Designing a nanobody against a Salegentibacter Arm domain protein

A lysine on one strand of the target, an Arm DNA-binding domain-containing protein from Salegentibacter, offers a binder both a positive charge and a long hydrocarbon stem. The site around it includes hydrophobic strand residues and polar loops. All the structures and binding effects here come from computation rather than measurement.

Target sequence: MKLVYLQNTNNAYVLKAEVTFKFLGVSLGRRSKIFIRKYSDKKWREEKSGKLASRKEKFYLNKWLSDHQKFVEHY

Starting nanobody: QVQLVESGGGLVQSGDSLRLSCTASGRNLGLNSMGWYRQAPGKRRELVADIFLGGFTDYADSVKGRFTISRDNTKDTVYLQMNSLKPEDTAVYYCNANNFERRGSYWGKGTQVTVSS

Co-folded model of the target and the binder:
């Protein structure tokens, strides 16, 4: 997964990530996902499906948000 | 350019119901979220409810169990069903819609809801 952007909205973090589609170990294309984390519930959900982010996805999403918050808080 | 038009506001009595509607029109809509905010005199604007493409919703604690948000993506329309209205629900209700790709945030002009005791 690659981070495309992380932005604030009125009441949530909005994160776009890029995911590589593979077939037989070969990259056939790329797909993006949008994840939403409400300030109030602190859970990442995929915007289109409403499903919670997977454990692997959550690891990257939380890391990227943490890095962003540390930068903003120090400056 | 995106325009949001609200309807359904009015004067009602405590315990009554109202249904608000908001329809988006324009080019390149692509609306990821739609929702409702309200502002009473002397108070800051607050989230009432919002809804995302996947049907995921969020509500202010003060309206949970009384208000229901829904959307019709084929009509670019969001609805707010407001049941068991209280005088503290009196406010101007604003429709909001967002396009995440274009980083567009759009607002209606608002509709007044007044709840008398």
């Amino acid at each position: 997964m690659k981070l495309v952007y992380l932005q604030n909205t009125n009441n949530a973090y909005v994160l776009k990530a890029e995911v590589t589609f593979k077939f037989l170990g070969v990259s056939l294309g790329r797909r993006s996902k949008i994840f939403i984390r409400k300030y109030s519930d602190k859970k990442w959900r995929e915007e289109k499906s409403g499903k919670l982010a997977s454990r692997k996805e959550k690891f990257y999403l939380n890391k990227w948000l943490s890095d962003h918050q540390k930068f903003v808080e120090h400056y | 350019q995106v325009q949001l038009v609200e309807s359904g506001g009015g004067l009602v009595q405590s315990g009554d119901s109202l249904r608000l509607s908001c329809t988006a029109s324009g080019r390149n809509l692509g609306l990821n979220s739609m929702g409702w905010y309200r502002q009473a005199p002397g108070k800051r604007r607050e989230l009432v409810a919002d809804i995302f493409l996947g049907g995921f919703t969020d509500y202010a604690d003060s309206v949970k169990g009384r208000f229901t948000i829904s959307r019709d993506n084929t009509k670019d329309t969001v609805y707010l069903q407001m049941n068991s209205l209280k005088p503290e629900d009196t406010a101007v209700y604003y429709c909001n819609a967002n396009n995440f790709e274009r980083r567009g945030s759009y607002w209606g002009k608002g509709t007044q809801v007044t709840v008398s005791s």

Numbering runs sequentially along each chain, with no antibody scheme. At the start, the binder's CDR2 loop meets the target's Lys38, Ile36 and Glu47, while CDR3 lies across the target's Tyr5, Gln7, Val14 and Lys16. Each candidate is compared with the incumbent, the best design so far.

What does D58W do in CDR2? It is predicted to boost binding and becomes the incumbent. The binder's Asp58 rested against the target's Lys38, and tryptophan keeps that contact while adding a hydrogen bond to the target's Ser40. A broad ring may suit the lysine's stem.

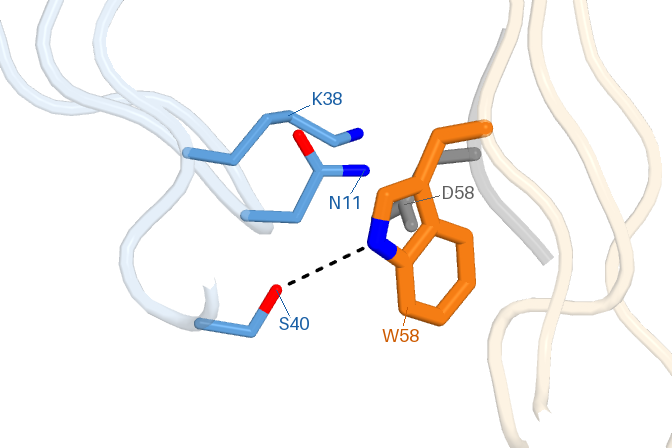
D58W near the target's Asn11, Lys38 and Ser40, with the old side chain gray, the new one orange and target residues blue. These views use one predicted model apiece and draw its polar contacts as dashes; the discussion ignores those that don't recur across predictions.

How does G55L, also in CDR2, fare? The result is a large predicted loss. The binder's Gly55 has no lasting contact with the target, yet with leucine no reliable complex emerges. Glycine permits backbone angles that other residues resist, so it may be shaping the loop.

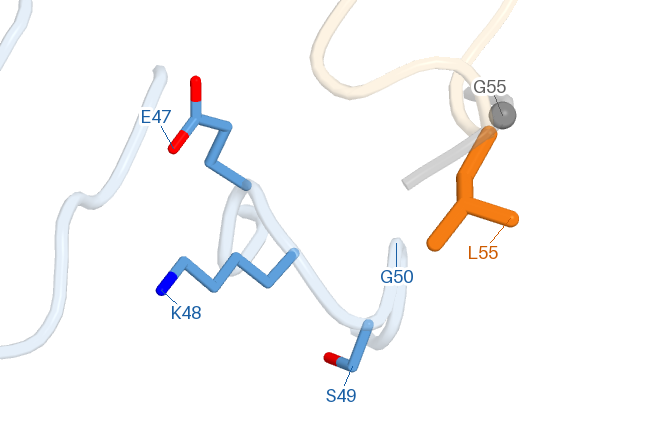
G55L overlaid on the earlier pose, near the target's Glu47, Lys48, Ser49 and Gly50.

What follows from D50N in CDR2? Predicted affinity falls. The binder's Asp50 formed a salt bridge with the target's Lys38 and a hydrogen bond with its Asn11, whereas asparagine only grazes the target's Asn10. The two side chains are similar in size, which suggests that the charge matters.

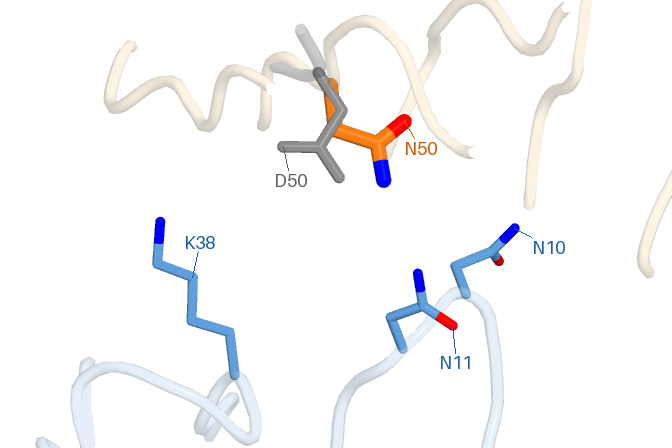
D50N with the target's Asn10, Asn11 and Lys38.

What about G104K in CDR3? This substitution is expected to help, and it joins D58W in the incumbent. Neither glycine nor lysine holds a steady contact with the target, so the contacts leave the gain unexplained.

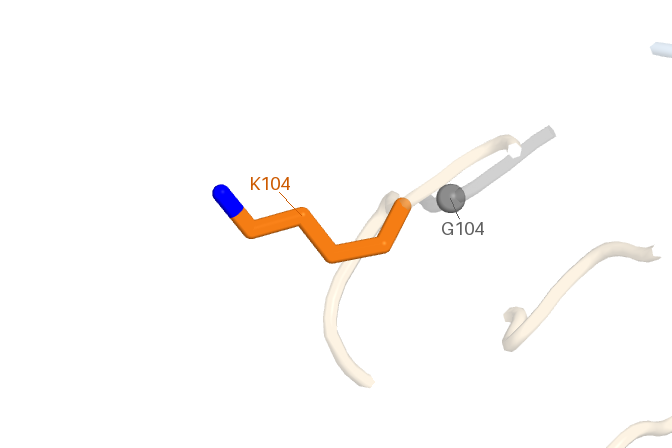
G104K, with no target residue close enough to draw.

What happens with W58D, which restores the original CDR2 residue? It is predicted to diminish binding, so tryptophan stays. Aspartate here keeps both the packing against the target's Lys38 and the hydrogen bond to its Ser40, and the binder's Thr57 gains a backbone hydrogen bond to Lys38. These contacts do not account for the loss.

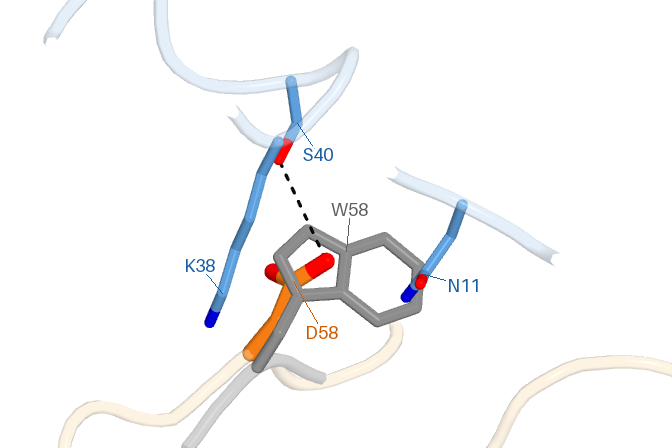
W58D with the target's Asn11, Lys38 and Ser40.

How does G55L behave with Lys104 present? Predicted affinity falls sharply. Once more, replacing a glycine that has no steady target contact leaves the binder without a dependable placement, consistent with a role in loop shape.

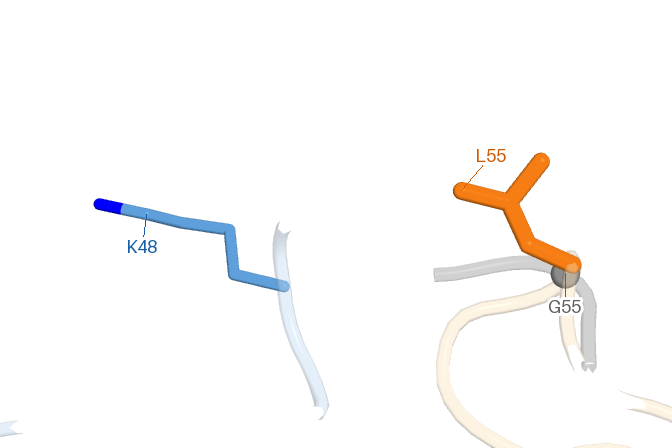
G55L overlaid on the earlier pose, near the target's Lys48.

What comes of combining N32Y in CDR1 with N98T and F100W in CDR3? Together they are expected to hurt badly, and the model yields no trustworthy complex. In the incumbent, Asn32 hydrogen-bonds to the target's Glu47, Asn98 brushes its Asn10, and Phe100 covers its Thr9, Val14, Ile34 and Ile36. Larger rings could crowd these surfaces, but no single substitution can be blamed.

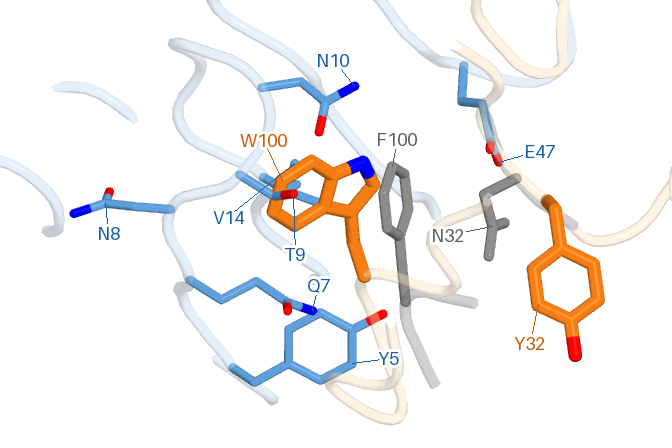
F100W and N32Y overlaid on the earlier pose, with target residues including Gln7, Thr9, Val14 and Glu47.

What does E101Q do in CDR3? It brings a large predicted loss, with no convincing bound arrangement. The binder's Glu101 made a salt bridge with the target's Lys16 and a hydrogen bond to its Tyr5. Neutral glutamine cannot form that bridge, which this version of the loop may rely on.

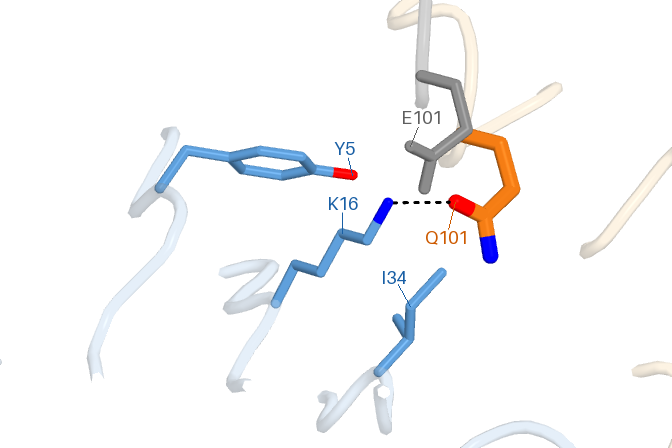
E101Q with the target's Tyr5, Lys16 and Ile34.

And if G55L, W58D and E101Q arrive together? The combination is predicted to diminish binding greatly, and the binder's position is again uncertain. The flexible glycine, the ring against the target's Lys38 and the charge opposite its Lys16 all go at once. Each substitution was already unfavorable alone.

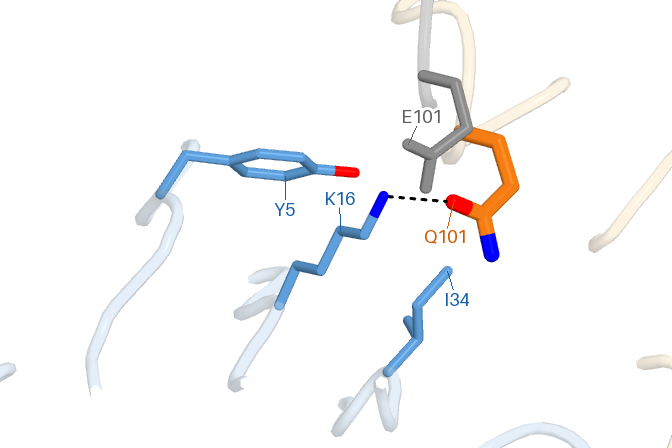
E101Q from this combination, with the target's Tyr5, Lys16 and Ile34.

How does F56G in CDR2 turn out? Predicted affinity drops steeply. The binder's Phe56 lay against Arg45 and Gly50 in a target loop, and without the ring no credible complex forms. An aromatic face suits arginine's flat end and the exposed backbone at a glycine, so its removal probably costs useful packing.

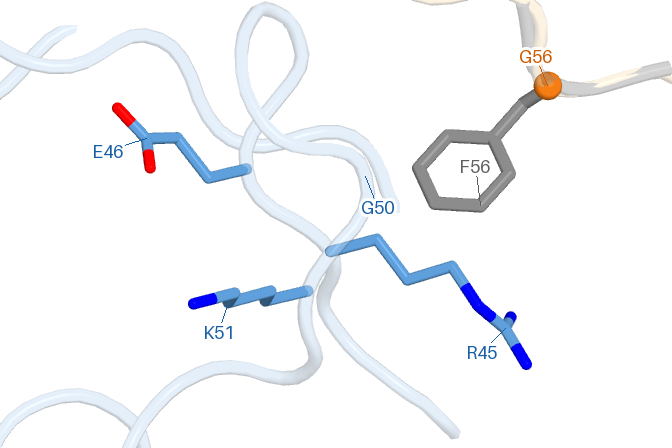
F56G overlaid on the earlier pose, near the target's Arg45, Glu46, Gly50 and Lys51.

What is the effect of F100Y in CDR3? Predicted binding is essentially unchanged, and the incumbent stays. Tyrosine keeps the backbone hydrogen bond to the target's Gln7 and the packing on its Thr9, Val14 and Ile34, though it loses Ile36. This mostly hydrophobic patch seems to tolerate the hydroxyl without rewarding it.

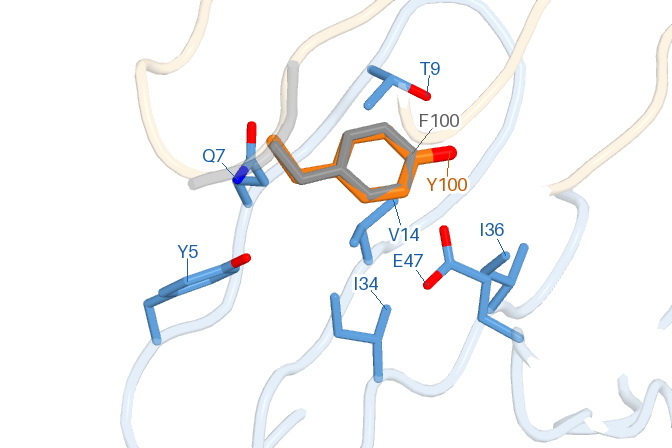
F100Y with target residues including Gln7, Thr9, Val14, Ile34 and Ile36.

What happens when W58D, N98P and E101Q are combined across CDR2 and CDR3? The result is a predicted gain, and this candidate becomes the incumbent, retaining Lys104. Asp58 keeps tryptophan's contacts and adds a salt bridge to the target's Lys38. Gln101 gives up glutamate's links to the target's Tyr5 and its salt bridge with Lys16, taking instead a backbone hydrogen bond with Lys16 and packing on Ile34. Pro98, like the asparagine before it, only skims the target's Asn10.

Elsewhere, the binder's Ser33 replaces Asn32 as a partner of the target's Glu47, and the backbone bond from Phe100 moves from the target's Gln7 to Tyr5. W58D and E101Q each lowered predicted affinity alone, so proline may stiffen CDR3 in a shape that accommodates them. N98P is never tested by itself, however, and the credit belongs to the combination.

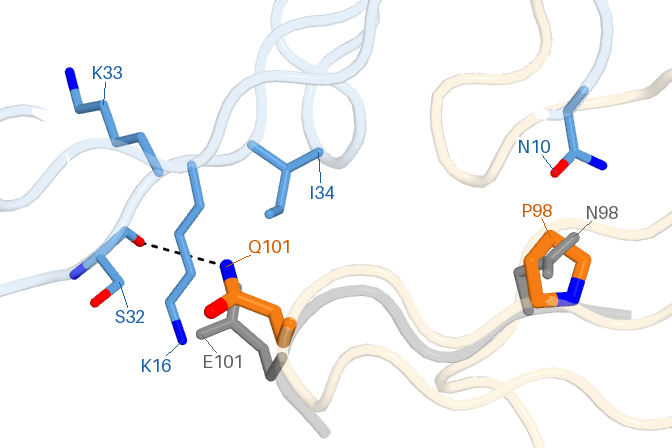
E101Q and N98P, with the old binder overlaid on the new pose, near target residues including Asn10, Lys16 and Ile34.

How does S33N in CDR1 compare? It is expected to hurt considerably. The binder's Ser33 hydrogen-bonded to the target's Glu47, but asparagine makes only glancing contact there and at Ile36. The binder's Asn32 picks up Glu47, while Leu53 and the backbone of Gly54 let go of it. The longer side chain may disturb the fit around this glutamate.

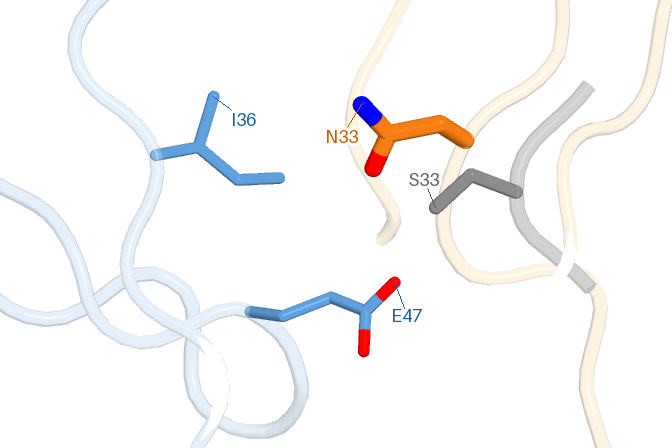
S33N with the target's Ile36 and Glu47.

What does G55L do in this incumbent? Predicted affinity falls, though less severely than before. Leucine finds no steady partner, and the binder's Ser33 and Gly54 lose their hydrogen bonds to the target's Glu47. An effect on the neighboring Gly54 fits the idea that Gly55 sets the loop's shape.

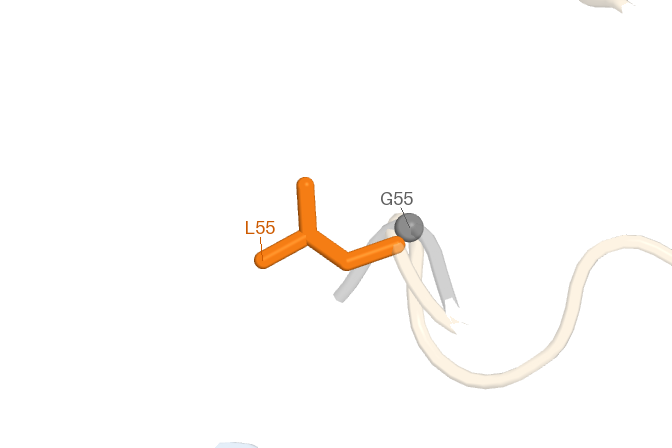
G55L, with the old binder overlaid on the new pose and no target residue close enough to draw.

And F56G in the same background? The predicted loss is large. The binder's Phe56 covered the target's Ile36, Arg45 and Gly50, whereas glycine scarcely reaches its Lys38. The binder shifts, and its framework residues Tyr37 and Leu47 lose the target's Asn10 and Asn11, respectively. The ring appears to help position the whole nanobody.

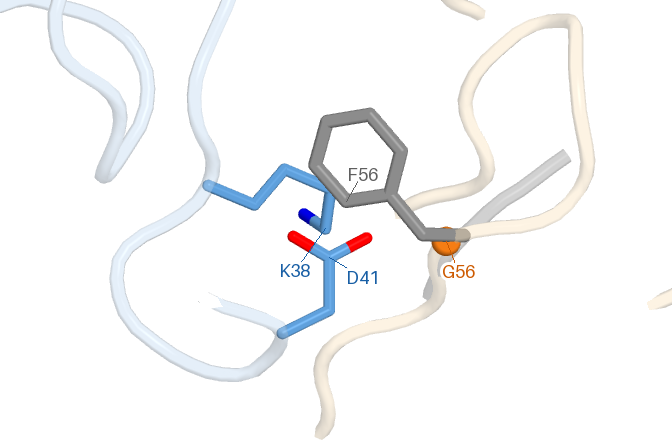
F56G, with the old binder overlaid on the new pose, near the target's Lys38 and Asp41.

What does R103Y bring to CDR3? It is predicted to diminish binding sharply. Like arginine, tyrosine lies against the target's Tyr5 and hydrogen-bonds to its Gln7, so the local contacts do not explain the result. Farther away, the binder's Ser33, Leu53 and Gly54 all release the target's Glu47 as Asn32 takes it up, suggesting a wider change in fit.

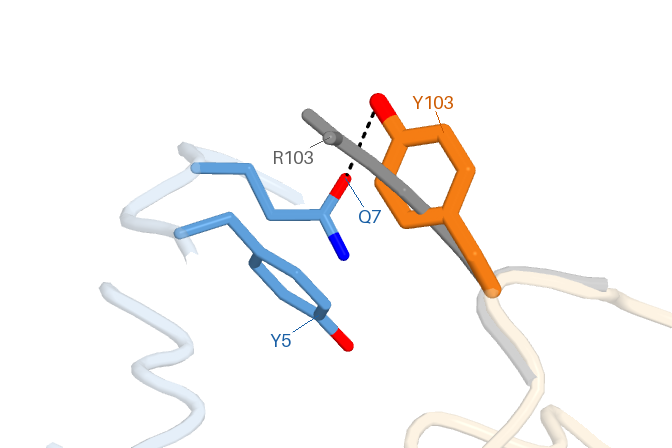
R103Y with the target's Tyr5 and Gln7.

How do S33N, F56V and N96H, one in each CDR, work together? They produce a large predicted loss and no well-defined complex. The residues replaced supplied hydrogen bonds to the target's Glu47 (from Ser33) and Asn10 (from Asn96), along with the Phe56 ring. S33N alone was already costly, so the shares of the other substitutions are unknown.

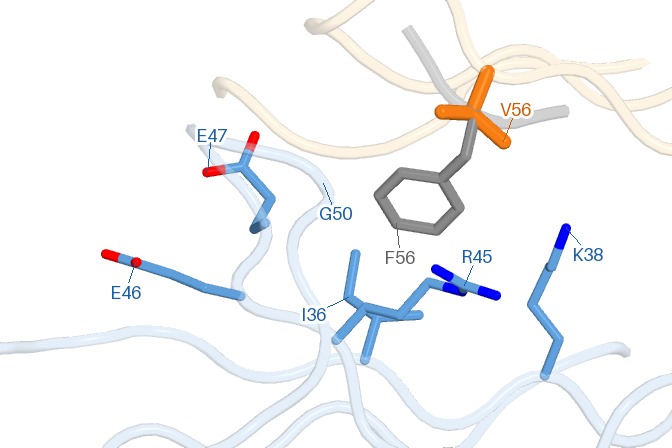
F56V with target residues including Ile36, Lys38, Arg45 and Gly50.

The best design overall is the candidate that combined W58D, N98P and E101Q. With position 58 restored, it differs from the start by N98P, E101Q and G104K. Its predicted binding is far better than the starting nanobody's, and its modelled interface is moderately confident.

Final nanobody: QVQLVESGGGLVQSGDSLRLSCTASGRNLGLNSMGWYRQAPGKRRELVADIFLGGFTDYADSVKGRFTISRDNTKDTVYLQMNSLKPEDTAVYYCNAPNFQRRKSYWGKGTQVTVSS

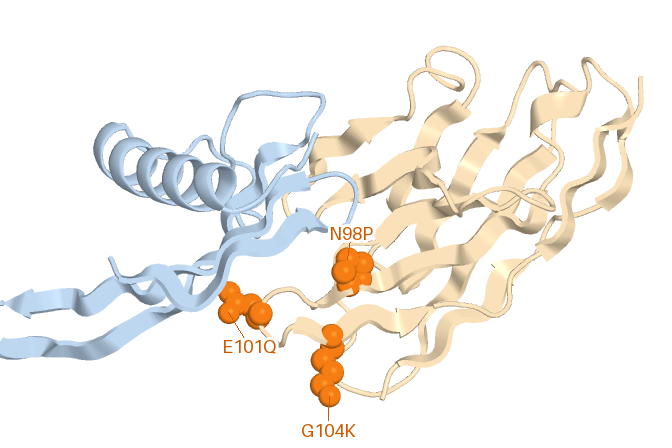
The final complex, with the target pale blue, the binder pale orange and side chains that differ from the start shown as orange spheres.

The predictions favor a binder that meets the target's Lys38 with a negative charge at position 50 and places aromatic rings on the nearby surface: Phe52 on Ile36 and Lys38, Phe56 on Ile36, Arg45 and Gly50, and phenylalanine or tyrosine at 100 over Val14 and Ile34. Around the target's Glu47, they favor a small hydroxyl at binder position 33 and an undisturbed Leu53, Gly54 and Gly55. They also favor keeping Arg103 against the target's Tyr5 and Gln7, and Lys104 despite its lack of steady contacts.

Binder positions 58 and 101 depend on context: tryptophan and glutamate are preferred with Asn98, while aspartate and glutamine do well together with Pro98. The changes to avoid, on these predictions, are neutralizing Asp50, stripping the ring from Phe56, and placing asparagine at 33, leucine at 55 or tyrosine at 103.